Replacements in an antibody Fv modelled against a bacterial DUF1059 protein

The target, a bacterial DUF1059 domain-containing protein (possibly one domain of it): MTRKYIDCREYPSEMNCSVALSADSDEELLEAAVQHATTVHKHSDSPELRSQLKSLFHNGTPPAEAPRRG

The starting Fv: VH: QVQLVQSGAEVKKPGSSVKVSCKASGGSISNYYISWVRQAPGQGLEWMGGIIASYGYTNYAQKFQGRVTITADESTSTAYMELSSLRSEDTAVYYCARSRLSEGGDMPLVSPAFDIWGQGTTVTVSS VL: QSALTQPASVSASPGQSITISCTGTSSDVGSDYLRSWYQQHPGKAPKLLIFDNSKRPSGVSHRFSGSKSGNTASLTISGLQAEDEADYYCSSHASGGTMVFGTGTKVTVL

In silico complex, binder last:
């Protein structure tokens, strides 16, 4: 198991979400990210959502400073 | 029907840059993800990067990070890809391709499917 | 970046069925990633055949079908025809918000 994170600061949202989530398994991180996306960002749980969220995982822990968005 | 129409073929010297355009005809690039995909002679497809035009949000393949810049001009419905420090191995056909954005929540979801492709732009890098 | 591995070539006679595999070679291309498939004739841009693992866009023949089990997606072409002779690619999201294509499969109709 390799610790991974997802960081809302990397991705555009209307509310400029600053939440970051970390976990030691892909399965734990994905379920947490889905719960966050569905309850906070009003997405429906779908294969498309899950595919996108998993693509945004990084190894390690989120940086303290906000990542630069393109 | 929307079409992606790309700029014409380019012949370039090593060390120079090329900028390829991709214009949406019969539609807009707003609310779409525009990717650039290249194909060297006899080789497979290679994703280079993409942009969510309305947000200016870009992602690049690690291989091209630092050499590729993707931009969009919503007023002309045109995306651009600029590749710098050209080498002979950059000789390829460069395609733009479009993915849909899902509008179901407060952030865009990018479909991994490229449903519309440009005709391709041949870039030849030779001395 | 991890590649999606496809067989280099597949051939069969008209009327037969073929299946092309597309297998992820790392955790970057795991079971949760959706697969798409493209057909490319020589000198032409790729054309989308299958998205979301198994869905066909409007205008794509029902002879093309897709499925996925674990890290392996499959494209099946039934009732093979001469015009199916082309290169076929799969694609997927990959880590870092990126995308990746498979290694490609040349289909030859005998």
């Amino acid at each position: 198991m390799t610790r991974k994170y997802i960081d809302c600061r990397e991705y555009p949202s209307e509310m400029n979400c600053s939440v970051a989530l970390s976990a030691d398994s892909d399965e734990e991180l994905l379920e947490a990210a889905v719960q966050h996306a569905t309850t906070v960002h009003k997405h429906s749980d779908s294969p498309e959502l899950r595919s996108q969220l998993k693509s945004l995982f990084h190894n390690g822990t989120p940086p303290a400073e906000a990542p630069r968005r393109g | 029907q929307v079409q992606l129409v790309q700029s014409g073929a380019e012949v370039k010297k090593p060390g120079s840059s090329v900028k390829v355009s991709c214009k949406a005809s019969g539609g807009s690039i707003s609310n779409y993800y525009i990717s650039w995909v290249r194909q060297a002679p006899g080789q497979g497809l290679e994703w280079m990067g993409g942009i969510i035009a309305s947000y200016g949000y870009t992602n690049y393949a690690q291989k091209f990070q630092g050499r590729v810049t993707i931009t969009a001009d919503e007023s002309t419905s045109t995306a651009y890809m600029e590749l710098s420090s050209l080498r002979s191995e950059d000789t390829a056909v460069y395609y733009c391709a479009r993915s849909r954005l899902s509008e179901g929540g407060d952030m865009p979801l990018v479909s991994p499917a490229f449903d519309i492709w440009g005709q391709g732009t041949t870039v030849t890098v030779s001395s | 970046q991890s590649a999606l591995t496809q067989p280099a070539s597949v051939s069969a006679s008209p009327g037969q069925s073929i299946t092309i595999s597309c297998t992820g070679t790392s955790s970057d291309v795991g079971s949760d990633y959706l697969r798409s498939w493209y057909q490319q004739h020589p000198g032409k841009a790729p054309k989308l055949l299958i998205f979301d693992n198994s869905k066909r866009p409007s205008g794509v023949s029902h002879r093309f079908s897709g499925s996925k089990s674990g890290n392996t997606a499959s494209l099946t072409i039934s009732g093979l025809q001469a015009e199916d002779e082309a290169d076929y690619y799969c694609s997927s999201h990959a880590s870092g918000g990126t995308m990746v294509f498979g290694t490609g499969t040349k289909v030859t109709v005998l």

H: and L: mark the binder's heavy and light chains, unprefixed residues are the target's, and numbering is sequential along each chain. The site combines loops at Tyr11 to Met15 and Lys42 to His43 with the helical His41 and a helix from Pro47 to Leu56. CDR-H2 sits on Tyr11 and Pro12, CDR-H3 reaches from those loops to Gln52, and CDR-L1 and CDR-L3 line the helix.

Every structure and binding effect here is a model's prediction, presumably a sensible guess, and none has been measured. Each variant is built on the incumbent, the best design so far, and compared with it.

H:G105T + H:M107H underperforms in silico. In CDR-H3, H:Gly105 grazes His41, Lys42 and His43, while H:Met107 packs on Ser13, His41 and His43 and hydrogen bonds to His43 through its backbone. The variant has no reliable pose. Threonine may restrict the loop, or a rigid histidine ring may fit less well than flexible methionine.

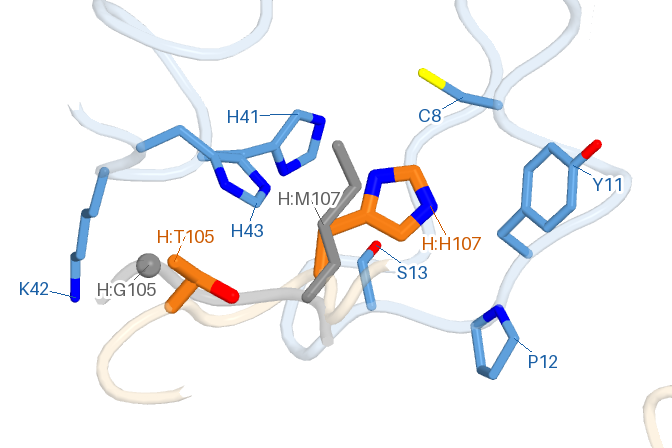
H:G105T + H:M107H near Ser13, His41 and His43, with old side chains gray, new ones orange and target residues blue. Throughout, dashed lines are the polar contacts of just the one model drawn; the discussion ignores those that don't recur across predictions.

H:L109K + H:S111G underperforms badly in silico. H:Leu109 lies against His43, Leu49 and Gln52, whereas H:Ser111 has no lasting contact. The model cannot place the variant confidently. A charge on this partly hydrophobic patch is a plausible cause, though glycine could also loosen the loop.

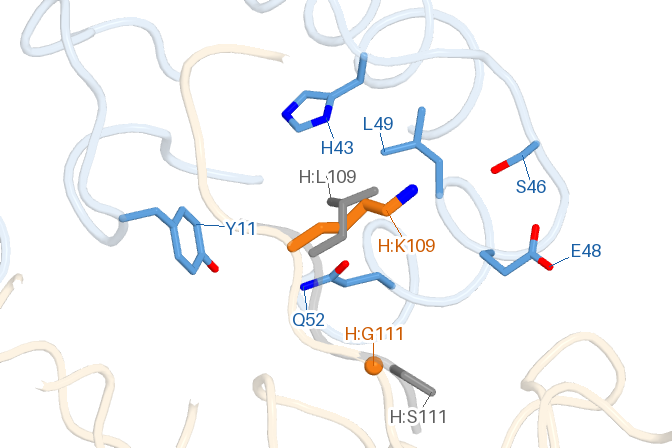
H:L109K + H:S111G near His43, Leu49 and Gln52.

With H:D106Y + L:Y33W, the design underperforms in silico by a wide margin. H:Asp106 makes backbone hydrogen bonds with Glu14 and His41, plus a side-chain bond to His41. L:Tyr33 covers Ser51, Lys54 and Ser55 and bonds to the Lys54 backbone. No dependable pose emerges, perhaps because larger rings disturb these polar contacts.

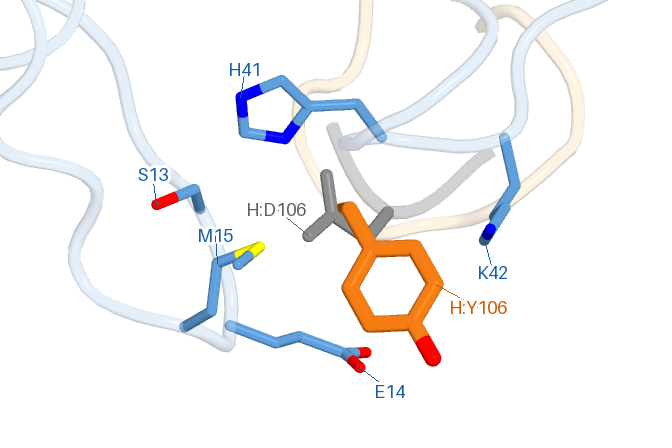
H:D106Y beside Glu14 and His41.

L:L34I + L:A94G outperforms in silico and becomes the incumbent. Like the leucine, L:Ile34 packs on Pro47, Glu48 and Ser51 and keeps a backbone bond to Ser51. Position L:94 only brushes Ser55 either way, while L:His93 gains packing on Ser51. The light chain may sit more snugly on the helix, but such similar contacts explain little.

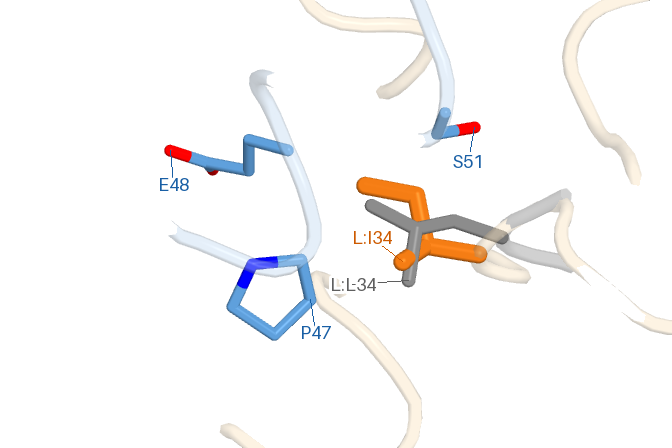
L:L34I against Pro47, Glu48 and Ser51.

L:D28Q + L:H93W underperforms in silico. Glutamine removes a negative charge near Asp26 but finds no stable contact. L:Trp93 packs on Ser51, Gln52 and Ser55 as the histidine does, yet loses the hydrogen bond to Ser51, and L:Tyr33 also leaves that serine. Disruption there may outweigh any electrostatic relief.

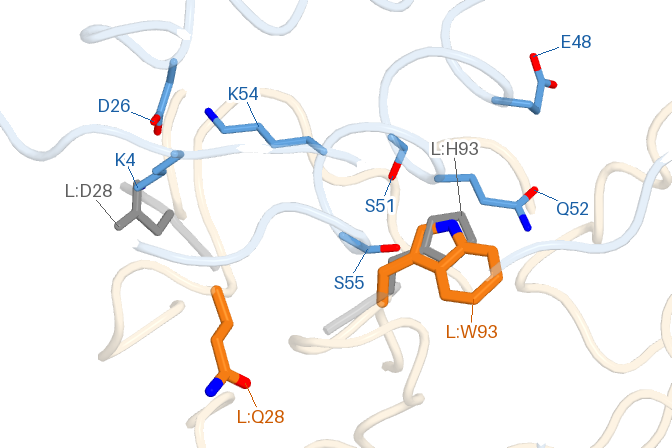
L:D28Q + L:H93W with Asp26, Ser51, Gln52 and Ser55.

H:Y57L + L:G94A roughly ties in silico, so the incumbent stays. H:Tyr57 packs on Tyr11, Pro12 and Gly70, while leucine merely skims Glu10, and H:Met107 and H:Pro108 lose Tyr11 too. The restored alanine still just brushes Ser55. The contacts do not explain why these losses cost so little.

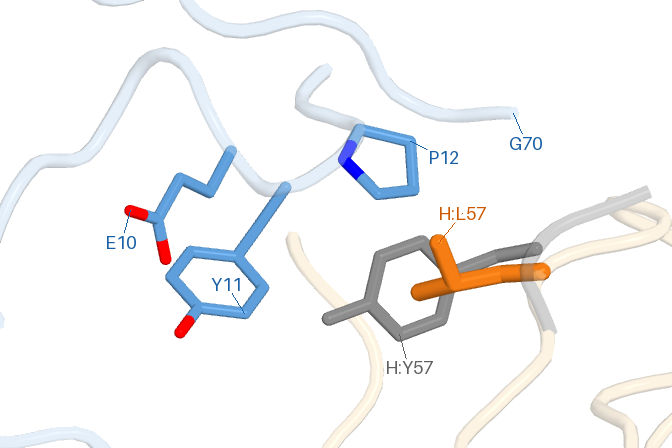
H:Y57L near Glu10, Tyr11, Pro12 and Gly70.

The pair H:D106S + L:I34L underperforms in silico. Serine keeps the aspartate's hydrogen bonds, adds packing on Met15 and removes a like charge near Glu14, and H:Pro108 gains a backbone bond to Gln52. However, L:Leu34 loses its backbone bond to Ser51, and L:His93 its packing there. The visible damage is on the light chain, though either replacement could be responsible.

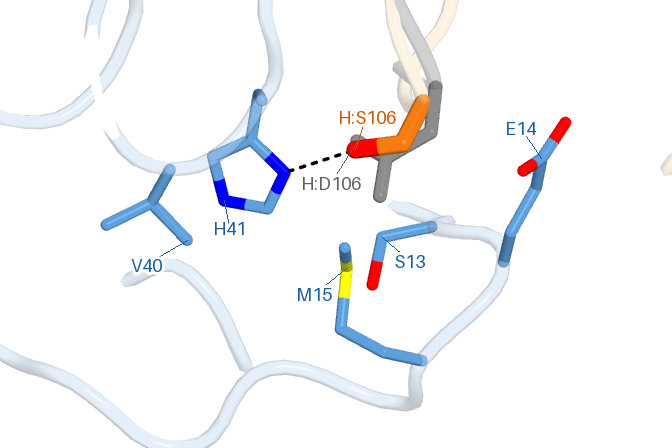
H:D106S with Glu14, Met15 and His41.

H:Y57F + L:H93W also underperforms in silico. The pose shifts, with H:Phe57 on Glu10, Tyr11, Pro12 and Arg69, and L:Trp93 abandoning Ser51, Gln52 and Ser55 for Leu56. The heavy chain picks up packing on Pro12, Ser55 and Leu56, but the salt bridge from L:Asp32 to Lys54 goes. The bulky indole may be pushing the light chain out of register.

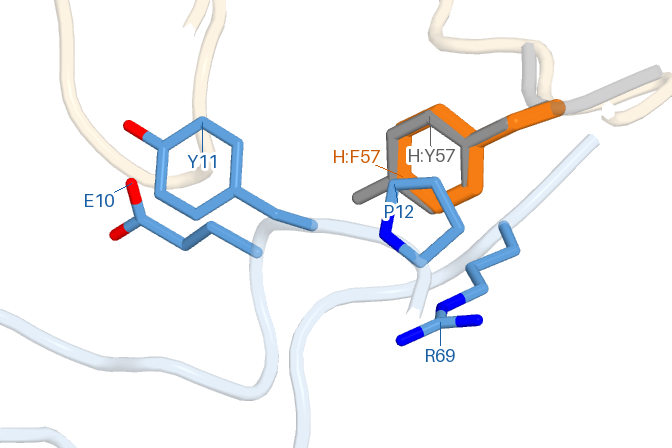
H:Y57F with Glu10, Tyr11, Pro12 and Arg69, the old binder overlaid on the new pose.

In silico, H:D106K + L:G97E underperforms. Lysine might seem a good partner for Glu14, but it displaces the aspartate that bonds to His41. Glutamate replaces a CDR-L3 glycine whose backbone bonds with that of Ser55, where a side chain may be hard to accommodate. The pose is too uncertain to check either idea.

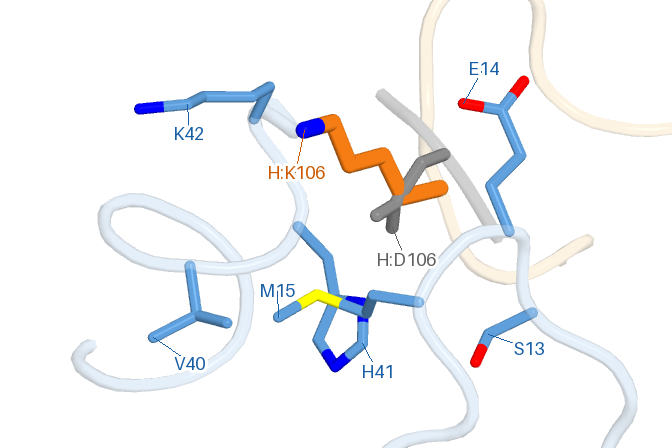
H:D106K near Glu14 and His41.

H:Y55F + H:L109P underperforms heavily in silico. H:Tyr55 packs on Pro12, which phenylalanine could in principle do too. Proline is more drastic, shortening the reach toward His43, Leu49 and Gln52 and constraining the CDR-H3 backbone. It is the likelier culprit, but there is no trustworthy pose to confirm that.

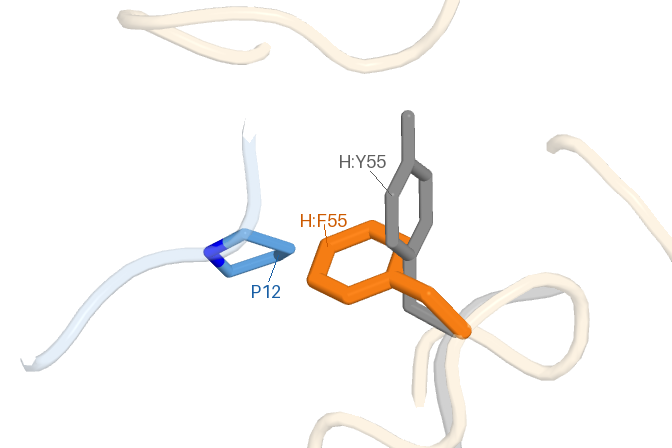
H:Y55F beside Pro12, the variant overlaid on the earlier design's pose.

H:G105S + H:D106F underperforms in silico. H:Ser105 gains a hydrogen bond to His43, and H:Ser111 gains one to Glu48. H:Phe106, however, only packs on His41, giving up the aspartate's bonds to Glu14 and His41. The new bonds apparently do not make up for that anchor.

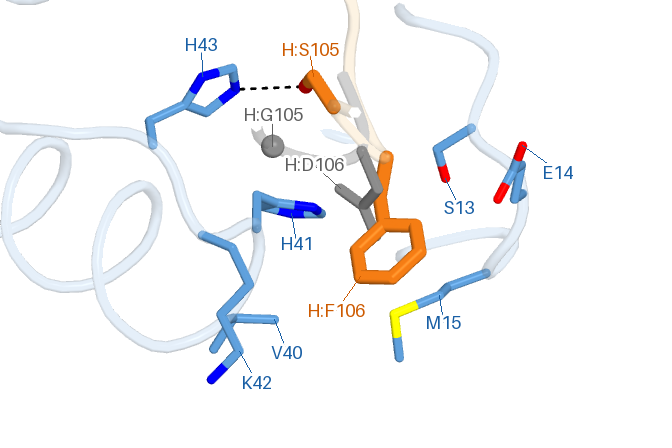
H:G105S + H:D106F with Glu14, His41 and His43.

H:Y57F + L:D32E outperforms in silico, and both replacements carry forward. H:Phe57 keeps Tyr11 but here lets go of Pro12 and Gly70. L:Glu32 retains the salt bridge to Lys54 and also packs on Leu30, probably thanks to its extra methylene. That is the visible gain, although the pairing leaves the credit open.

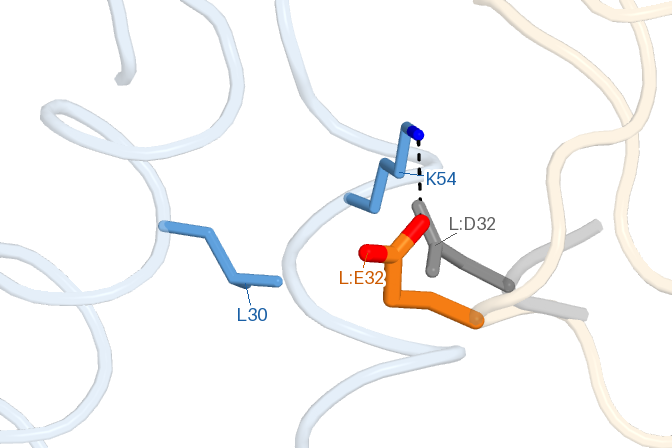
L:D32E with Leu30 and Lys54.

Applied to this new incumbent, H:D106S + L:I34L underperforms in silico. Serine again holds Glu14 and His41 and touches Met15, and this time leucine keeps the Ser51 bond, so losing that bond cannot be the whole story. Contacts shift nearby: L:Glu32 gains Arg50 and L:Asp52 gains Glu48, while L:Tyr33 loses Ser51 and H:Arg100 loses its salt bridge to Glu48.

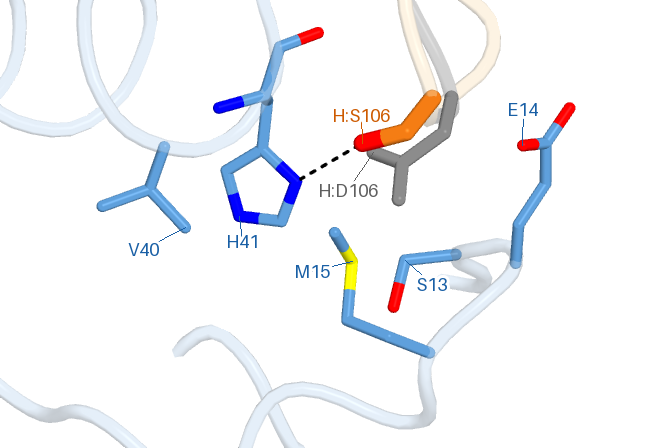
H:D106S among Ser13, Glu14, Met15 and His41.

H:G105N + H:L109E underperforms sharply in silico. Asparagine packs on and bonds to His43. Glutamate keeps the leucine's contacts with His43 and Gln52, adds Glu48 and Leu49, and bonds to the Leu49 backbone. But it puts a carboxylate beside Glu48, whose salt bridge with H:Arg100 disappears. Repulsion and the cost of burying a charge probably outweigh the added contacts.

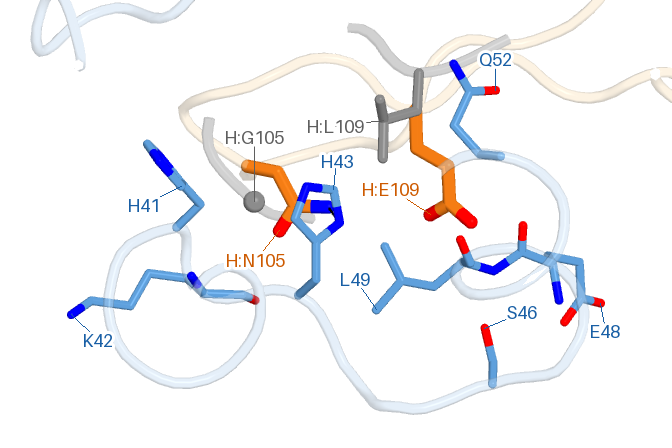
H:G105N + H:L109E with His43, Glu48, Leu49 and Gln52.

H:L109I + L:D52N outperforms in silico and takes over as the incumbent. Isoleucine packs on Leu49 as well as His43 and Gln52. In CDR-L2, the aspartate that faces the like charge of Glu48 becomes an asparagine that hydrogen bonds to it and packs on Pro47. Either change could help, and the gain comes despite losing the H:Arg100 salt bridge.

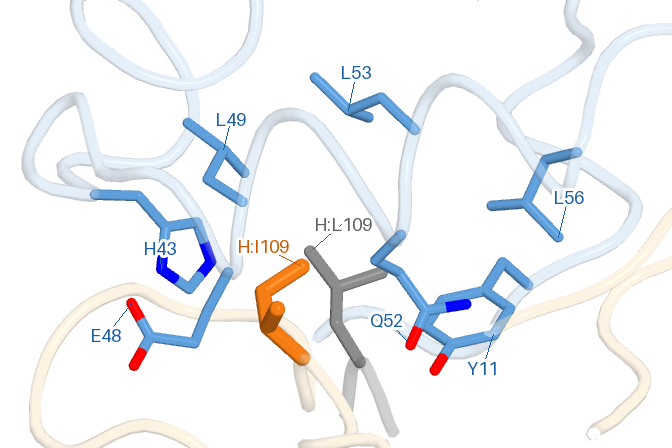
H:L109I against His43, Leu49 and Gln52.

L:I34L + L:H93W underperforms in silico. Tryptophan keeps the histidine's packing and, here, a hydrogen bond to Ser51, but leucine drops its backbone bond to that residue. L:Tyr33 also loses Ser55, H:Ile109 loses Gln52 and H:Phe57 loses Gly70. This suggests that overall fit matters beyond any single bond.

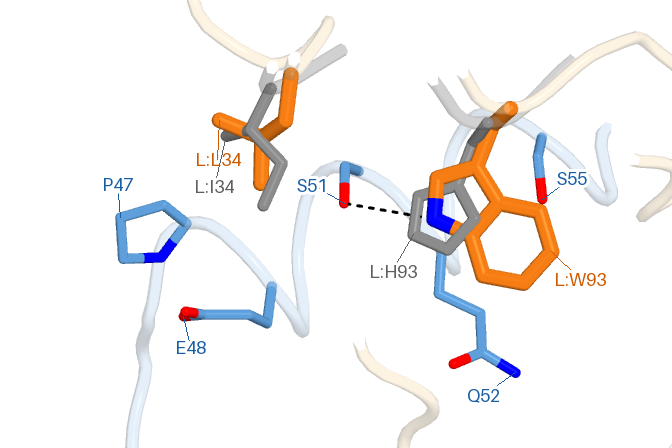
L:I34L + L:H93W along Pro47, Glu48, Ser51, Gln52 and Ser55.

For H:D106S + L:H93W, the result is a large underperformance in silico. In this incumbent, H:Asp106 also packs on Met15 and bonds to its backbone. Serine loses both contacts and the packing on His41, while keeping the other bonds. L:Trp93 gives up the Ser51 bond, and L:Ile34 stops packing there, so the loops and the helix both seem less firmly held.

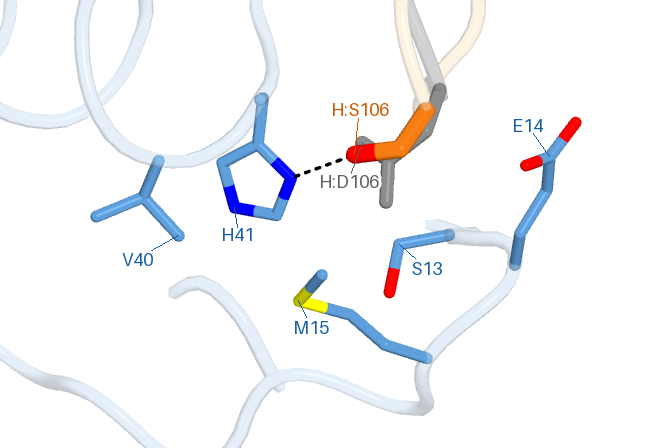
H:D106S next to Glu14, Met15 and His41.

H:F57L + H:G105F underperforms severely in silico. Leucine keeps only Pro12, where the ring also covers Tyr11 and Gly70. H:Phe105 packs on Met15 and Lys42 and makes a backbone bond with His41, but H:Asp106 moves from Glu14 and the Met15 backbone to Ser13 and His43. Since leucine at H:57 is tolerated in an earlier pairing, the rearranged CDR-H3 is the stronger suspect.

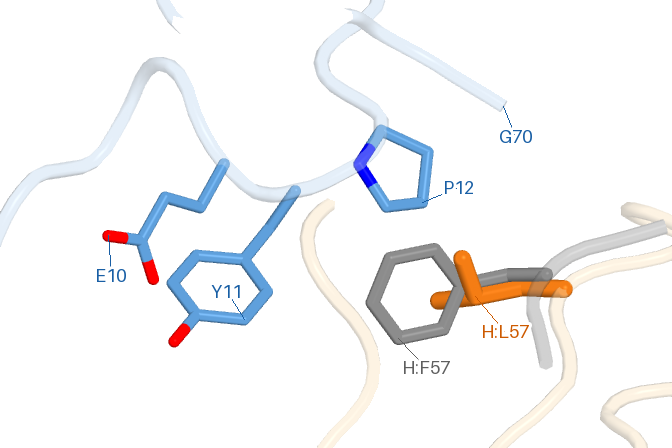
H:F57L near Tyr11, Pro12 and Gly70.

The best design overall carries H:Y57F + H:L109I + L:D32E + L:L34I + L:D52N + L:A94G. It far outperforms the start in silico, with a moderately confident predicted interface.

Its sequence: VH: QVQLVQSGAEVKKPGSSVKVSCKASGGSISNYYISWVRQAPGQGLEWMGGIIASYGFTNYAQKFQGRVTITADESTSTAYMELSSLRSEDTAVYYCARSRLSEGGDMPIVSPAFDIWGQGTTVTVSS VL: QSALTQPASVSASPGQSITISCTGTSSDVGSEYIRSWYQQHPGKAPKLLIFNNSKRPSGVSHRFSGSKSGNTASLTISGLQAEDEADYYCSSHGSGGTMVFGTGTKVTVL

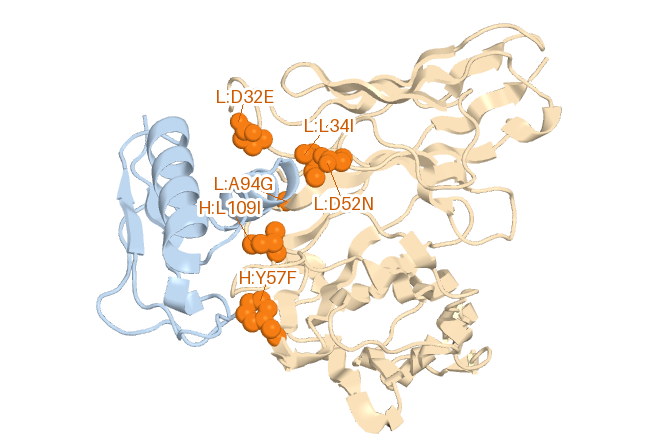
The whole final complex, with the target pale blue, the binder pale orange and side chains that differ from the start as orange spheres.

On the target's loops, the predictions favor aromatic rings at H:55 and H:57 over Pro12 and Tyr11, although the ring at H:57 may be dispensable. They favor glycine at H:105, aspartate at H:106 bonding to Glu14, Met15 and His41, and methionine at H:107 against His41 and His43. H:109 does best with a branched hydrophobic side chain on His43, Leu49 and Gln52, next to the backbone bond from H:Val110 to Gln52.

Along the helix, they favor isoleucine at L:34 and histidine at L:93 around Ser51, tyrosine at L:33, and glycines at L:96 and L:97 for backbone bonds to Ser55. A neutral amide at L:52 suits Glu48. Glutamate at L:32 reaches Leu30 and Arg50, though its Lys54 salt bridge is absent from the final model.

The predictions argue against charge or proline at H:109, side chains at H:105, replacing H:Asp106, tryptophan at L:93 and returning to leucine at L:34. Because the replacements all come in pairs, these are patterns rather than isolated effects. The gains come from conservative changes, while extra bulk and extra contacts often leave predicted binding worse.